# Mutations in a minibinder against Burkholderiales adenylate kinase

Target, adenylate kinase from Burkholderiales: MTIFVAGMHGVGKTFLAKPACERLGLLHATASQLIREERGTASWGTDKRSNAIDENQRALIAAVSRVRATGRTLLLDGHFVLRGSDGEPVLLAPEVFRDLGCVGVVLLEAKVEQIAPRLRDRGDNSWTMQQIARFVAEESKHAEHVCSHLNLQYRKIESPTPECFDEMVAALMI

Starting binder: QRYRFYYRDDDRRRRRRRRDDGYYWTDEDVAFSIAIIAQALARLRDPGISAEQRRQYLRLLAWFLRRLRRQRAYLARQRRRQ

A model of the two together, with the target as the first chain:
Amino acid sequence: MTIFVAGMHGVGKTFLAKPACERLGLLHATASQLIREERGTASWGTDKRSNAIDENQRALIAAVSRVRATGRTLLLDGHFVLRGSDGEPVLLAPEVFRDLGCVGVVLLEAKVEQIAPRLRDRGDNSWTMQQIARFVAEESKHAEHVCSHLNLQYRKIESPTPECFDEMVAALMI
Amino acid sequence: QRYRFYYRDDDRRRRRRRRDDGYYWTDEDVAFSIAIIAQALARLRDPGISAEQRRQYLRLLAWFLRRLRRQRAYLARQRRRQ
């Protein structure tokens, strides 16, 4: 099964998710890492890349399918909304999350004042405060829509403690 | 560093904020832990689960058993203060 951890860049997904996976015995991955690894293999090959986002989601589904075949639970860090080349939101189709085998979602939020410094500390100065706020809102709205459409368990939480985060993840495994 | 102070559960988990000993729980939190433990045990009795799923549910069970022990100790201390 796949549990999806969503939220704006800099919200703290990996900070919470990686230690939670160590404590709960889950596999941890980020969508960007799996996409990069999958597309970098010789067997991936090819493509008529008229739409790079769609190609990335196919790569992600392929990588996650192999993890699912192991029977282990995957905690997958990712996004419901991507930033397009023009800076506008790109909403991922609900079918992506169905094909990933998602059984539940934890959406992490934080105040813009907490997110912005974290992005700067990573060397990412491409986000204005206004864009951060916009994408936090778009992520929440689309996550709720997808979860309602697919009938997924859905939890939204602001700045949880590690113990609270672990509890939410563990509950989704049942 | 002090990331545990950076991520706070302040919406529906306000009762879980630190008080004197860094945590607070209610009888509802105990009931939730017991429910998860019961479900994990039920999954472990299913002969159809894989060896990998069995290992996963055993880790989940161990985690919630430790959490339940901590919750009960907390509530016992709170009753003594009252």

All structures and mutational effects are computed predictions, not measurements.

## Helices 1 and 2

The first design introduces R12Y + I36L into the starting binder, and the predicted effect on affinity is beneficial. In binder helix 1, Arg12 has no stable contact, whereas Tyr12 grazes target Arg155 and Glu167. In helix 2, Leu36 keeps the isoleucine's contact with target Ala171 and also reaches Ile174. The binder shifts, bringing its Tyr7 against Ala171 and its Trp63 against Glu167 and Ala170. Broader packing may explain the gain, and this design becomes the reference, the best so far.

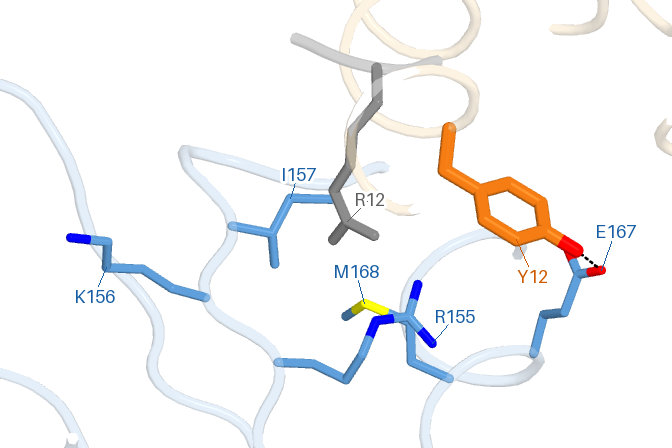
R12Y near target Arg155, Ile157 and Glu167, with the old side chain in gray, the new one in orange and target residues in blue. These views use one predicted model apiece and draw its polar contacts as dashes; the text counts only contacts that most of the models share.

## Helix 3 and the surrounding loops

Relative to the reference, L60M + R67N seems to strongly disfavor complex formation. In the reference, binder Leu60 rests on target Ala170 and Met173, and Arg67 forms salt bridges with Glu163 and Glu167. The variant has no reliable docked structure. Short, neutral asparagine cannot replace those bridges, although the more flexible methionine may share responsibility.

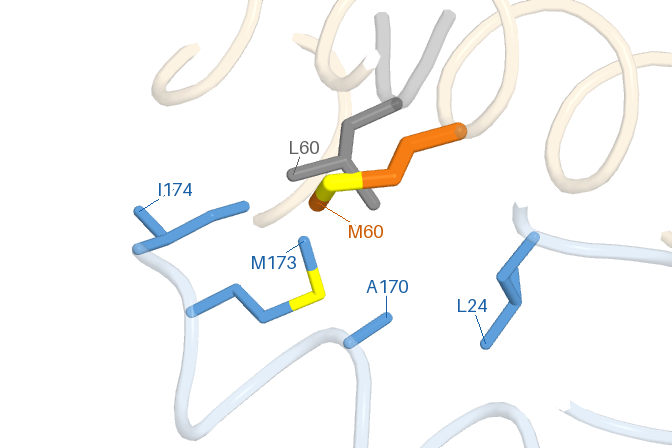
L60M beside target Leu24, Ala170, Met173 and Ile174.

The R17A + W63Y form is predicted to perform on a par with the reference, which is retained. Position 17 makes no lasting contact in either form. Binder Trp63 lies across target Leu24, Asp166, Glu167 and Ala170. Tyrosine preserves most of this packing and hydrogen-bonds to the Glu167 backbone, suggesting that a smaller aromatic ring suffices. Binder Tyr7 leaves Ala171 with no evident net cost.

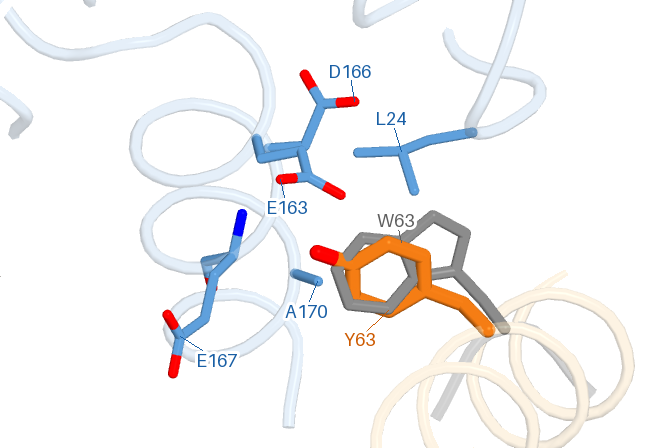
W63Y among target Leu24, Asp166, Glu167 and Ala170.

Y3W + W63A is expected to weaken binding greatly. The model cannot place this variant with confidence. Binder loop residue Tyr3 only brushes target Ile174 in the reference, so the likelier cause is at position 63, where alanine's methyl group cannot cover the surface that either aromatic ring does.

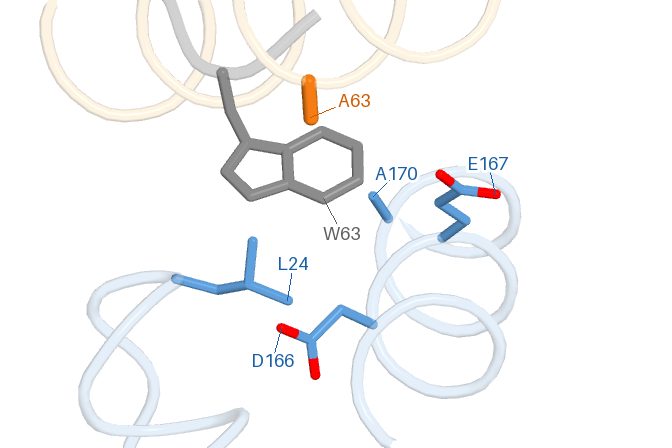
W63A with target Leu24, Asp166, Glu167 and Ala170.

R2Q + Y23W + E52N + Y57Q pushes predicted binding sharply downward. Binder Arg2 and Tyr23 have no steady partners in the reference, but Glu52 forms a salt bridge with target Arg72, and Tyr57 touches Ile174. Removing that charge and that ring could both be costly. With no dependable model of the complex, the mutations cannot be separated.

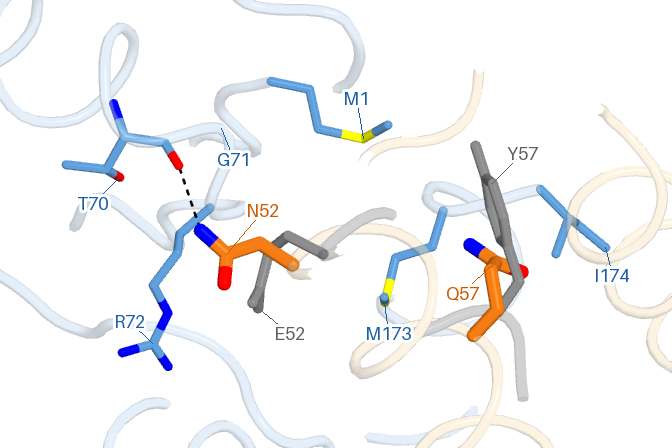
E52N and Y57Q near target Gly71, Arg72, Met173 and Ile174.

A binder carrying R4W + Q56V underperforms the reference in predicted binding. Binder Arg4 contacts target Gln153, while Trp4 finds no stable partner. Gln56 hydrogen-bonds to the backbone of target Leu24 and leans on Met173. Valine, lacking the amide and the reach, only skims Thr73 and Met173. As the binder moves, its Leu60 gains Ile174, but Tyr7 loses Ala171 and Trp63 loses Ala170.

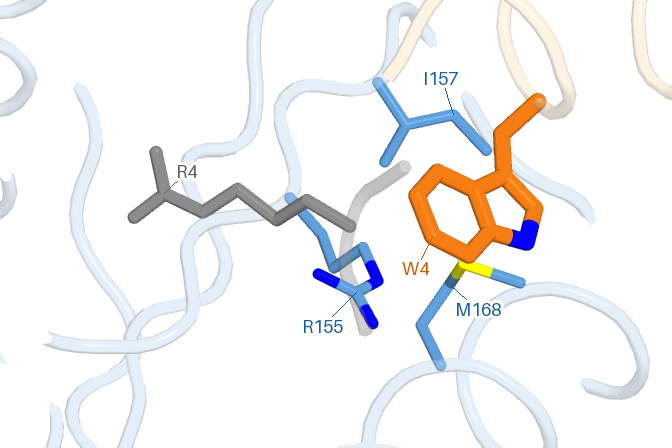
R4W near target Arg155, Ile157 and Met168, with the old binder superimposed on the new pose.

For R4Q + R70I, the computed effect on affinity is detrimental. Binder Gln4 trades the Gln153 contact for a faint one with target Tyr154. In helix 3, Ile70 makes no steady contact where Arg70 formed a salt bridge with target Glu163. The shifted pose again separates Tyr7 from Ala171 and puts binder Asp10 near target Glu158. Lost attraction and added repulsion plausibly both contribute.

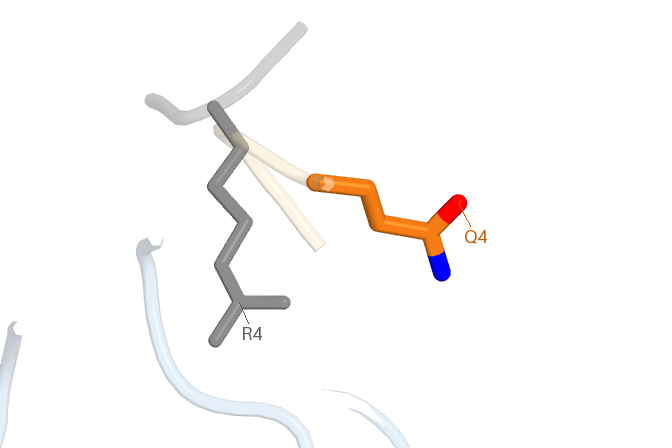
R4Q, with the old binder superimposed on the new pose and no target residue close enough to draw.

## The edges of the interface

D10R + R17A + R43N + R59I is predicted to strongly favor complex formation. Binder positions 10 and 17 have no stable contacts before or after, and position 43 remains at the fringe of target Ile174. Arg59 merely grazes target Leu24 and Gly25, whereas Ile59 packs against Leu24, a good match of aliphatic side chains. Binder Arg55 gains a hydrogen bond to the Gly25 backbone despite approaching the like-charged Arg72. Leu60 reaches Ile174, while Trp63 loses Ala170. No single mutation can be credited, and all four enter the new reference.

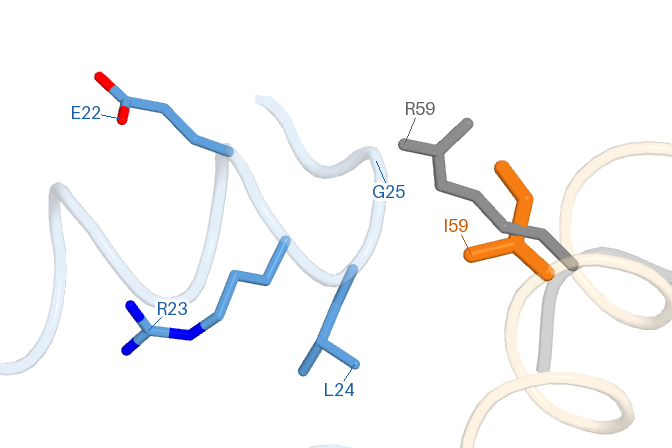
R59I beside target Arg23, Leu24 and Gly25.

The Y3W + R55Y form is modelled as binding worse than this reference. Binder Trp3 adds only a glancing contact with target Gln153, and Tyr7 now meets Arg155. Tyr55 removes the like-charge pairing with target Arg72 but also forfeits the hydrogen bond to Gly25, which may matter more.

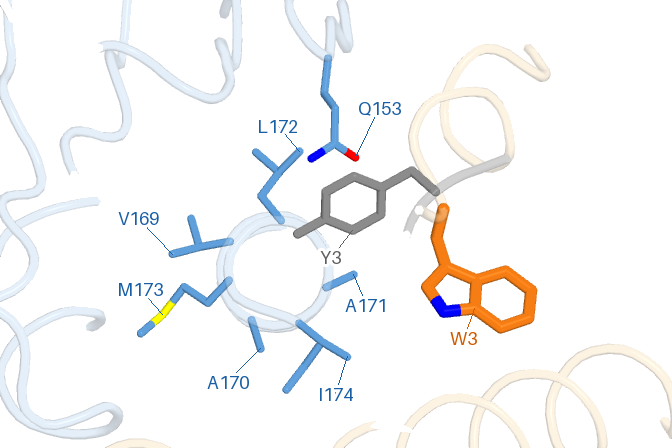
Y3W near target Gln153, Leu172 and Ile174.

## Along the target's C-terminal helix

R2H + Y12F + Q39E + F64Y is expected to weaken binding substantially. In the reference, binder Tyr12 is by now settled against target Ile157, Cys164, Glu167 and Met168, hydrogen-bonding to Glu167 and the backbones of Cys164 and Met168. Phe12, without the hydroxyl, keeps only the Met168 packing. Tyr64 retains phenylalanine's contact with target Ala170 and bonds to the Ala171 backbone, but loses Ile174. Glu39 still touches Ile174, now placing a charge by a nonpolar side chain, and position 2 stays peripheral. The pose shifts, and new contacts from binder Tyr23 to Glu163 and Trp63 to Ala170 apparently fail to compensate.

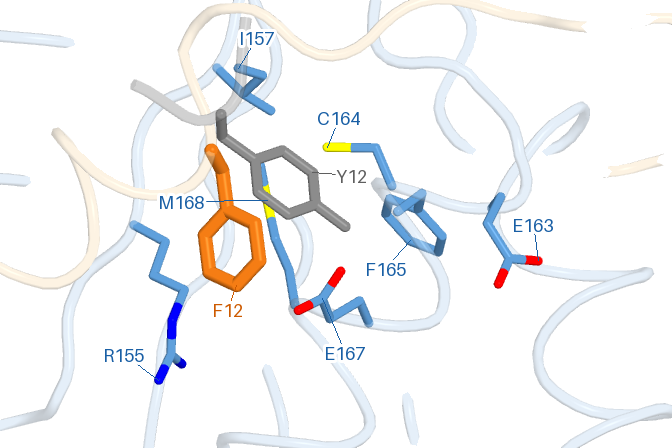
Y12F with target Ile157, Cys164, Glu167 and Met168.

R2K + Y6F + L60K + F64L drives predicted binding far downward. No trustworthy complex emerges. Binder positions 2 and 6 make little or no contact in the reference, whereas Leu60 and Phe64 cover target Ala170 and Ile174, with Leu60 also on Met173. Lysine would bring a charge into this hydrophobic patch, and leucine offers less surface than phenylalanine.

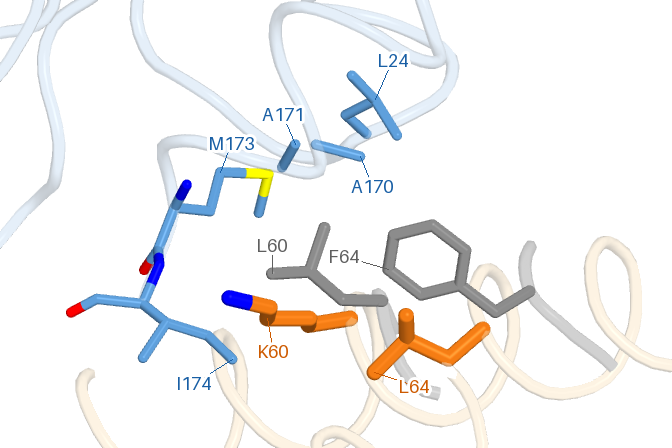
L60K and F64L facing target Ala170, Met173 and Ile174.

The binder with R16K + L36K + E52D + Q56M falls far below the reference in predicted binding. Its placement is uncertain, so only the old contacts offer clues. Binder Arg16 scarcely reaches target Ser159. Lysine replaces the nonpolar Leu36 against Ala171 and Ile174, aspartate shortens the reach toward Arg72, and methionine cannot reproduce Gln56's hydrogen bond to Leu24.

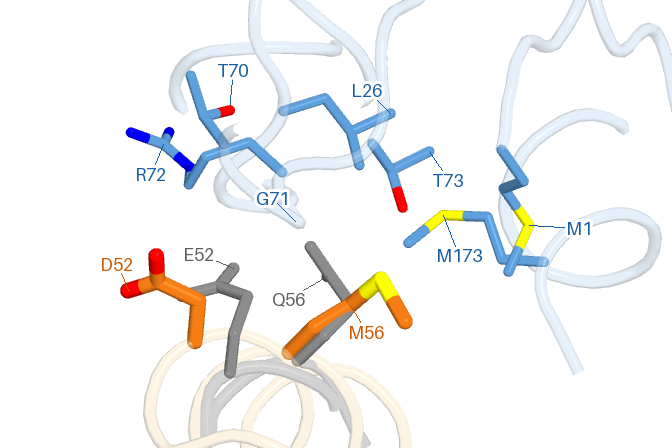
Q56M and E52D near target Gly71, Arg72 and Met173.

The predicted effect of A40Y + W63K on affinity is severely detrimental. This variant also docks unreliably. Binder Ala40 lightly touches target Ile174, and tyrosine may be too bulky there. Trp63 spans target Leu24, Glu163, Asp166 and Glu167. Although lysine could complement the acids, the results with tyrosine and alanine suggest that position 63 needs a broad ring.

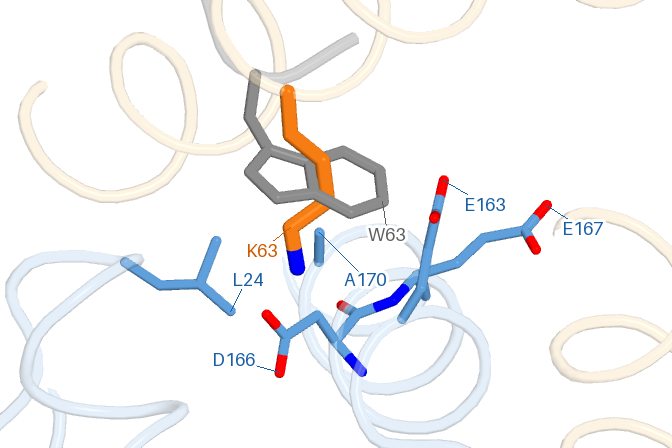
W63K among target Leu24, Glu163, Asp166 and Glu167, with the variant superimposed on the earlier design's pose.

Relative to the reference, R13G + A40L appears in the model to favor complex formation. Position 13 in binder helix 1 has no stable contact either way. Leu40 turns alanine's marginal contact with target Ile174 into real packing, plausibly adding buried nonpolar surface. The binder also resettles, with its Tyr23 on Glu163, Leu60 on Leu24 and Phe64 on Glu167. This design becomes the reference.

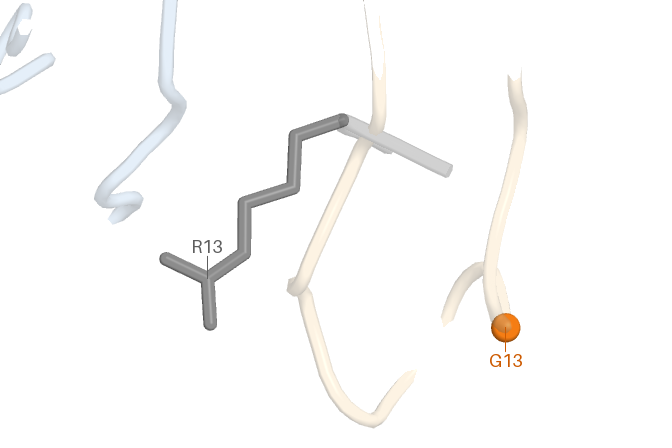
R13G, with the old binder overlaid on the new pose and no target residue within drawing range.

The W25F + F32Y form is predicted to outperform that reference. Binder loop position 25 still grazes target Glu163, and position 32 in helix 2 still packs against Glu167. The pose shifts, with binder Tyr12 losing its packing on Glu167 and Leu36 leaving Ala171. These contacts do not explain the gain, but both mutations are kept.

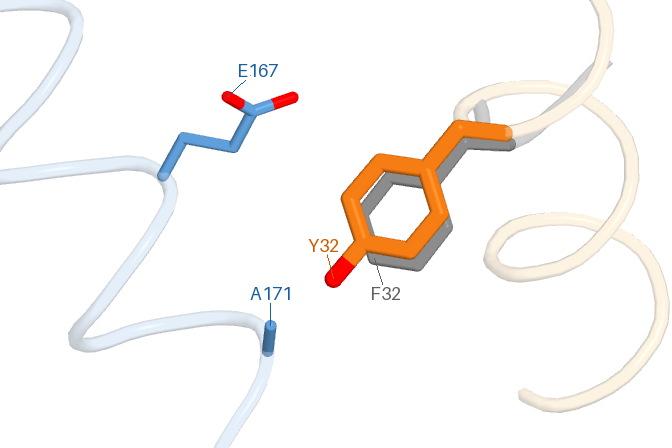
F32Y beside target Glu167 and Ala171.

## The complex as a whole

The best design combines R12Y + I36L, D10R + R17A + R43N + R59I, R13G + A40L and W25F + F32Y. It has a confidently modelled interface and is predicted to bind far better than the starting binder.

Final binder: QRYRFYYRDRDYGRRRARRDDGYYFTDEDVAYSIALIAQLLANLRDPGISAEQRRQYLILLAWFLRRLRRQRAYLARQRRRQ

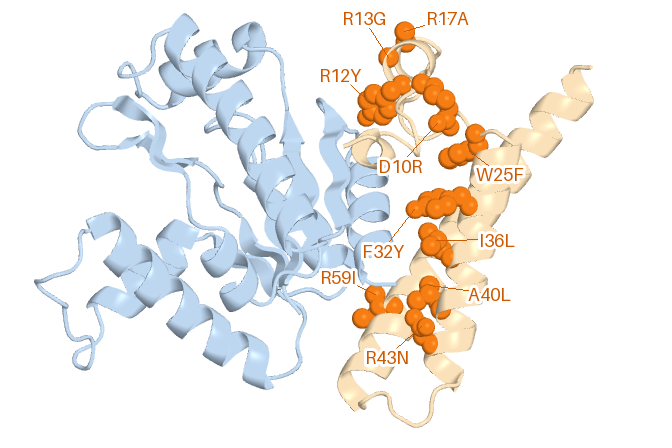
The final complex, with the target in pale blue, the binder in pale orange and side chains that differ from the start as orange spheres.

Because mutations came in groups, individual preferences are inferences. The predictions favor nonpolar coverage of target Leu24, Ala170, Met173 and Ile174 by binder Leu36, Leu40, Ile59, Leu60 and Phe64, with Gln39 alongside Ile174. They also favor rings: tryptophan or tyrosine at binder position 63 across Leu24 and the acidic helix face, Tyr32 against Glu167, and Tyr12 against Ile157.

Around this core, the favored polar contacts pair binder Arg67 with target Glu163 and Glu167, Arg70 with Glu163, and Glu52 with Arg72. Binder Arg55 and Gln56 bond to the backbones of target Gly25 and Leu24. The models argue against removing these polar partners or the Tyr12 hydroxyl, placing lysine at binder position 36 or 60, and giving up the aromatic ring at 63.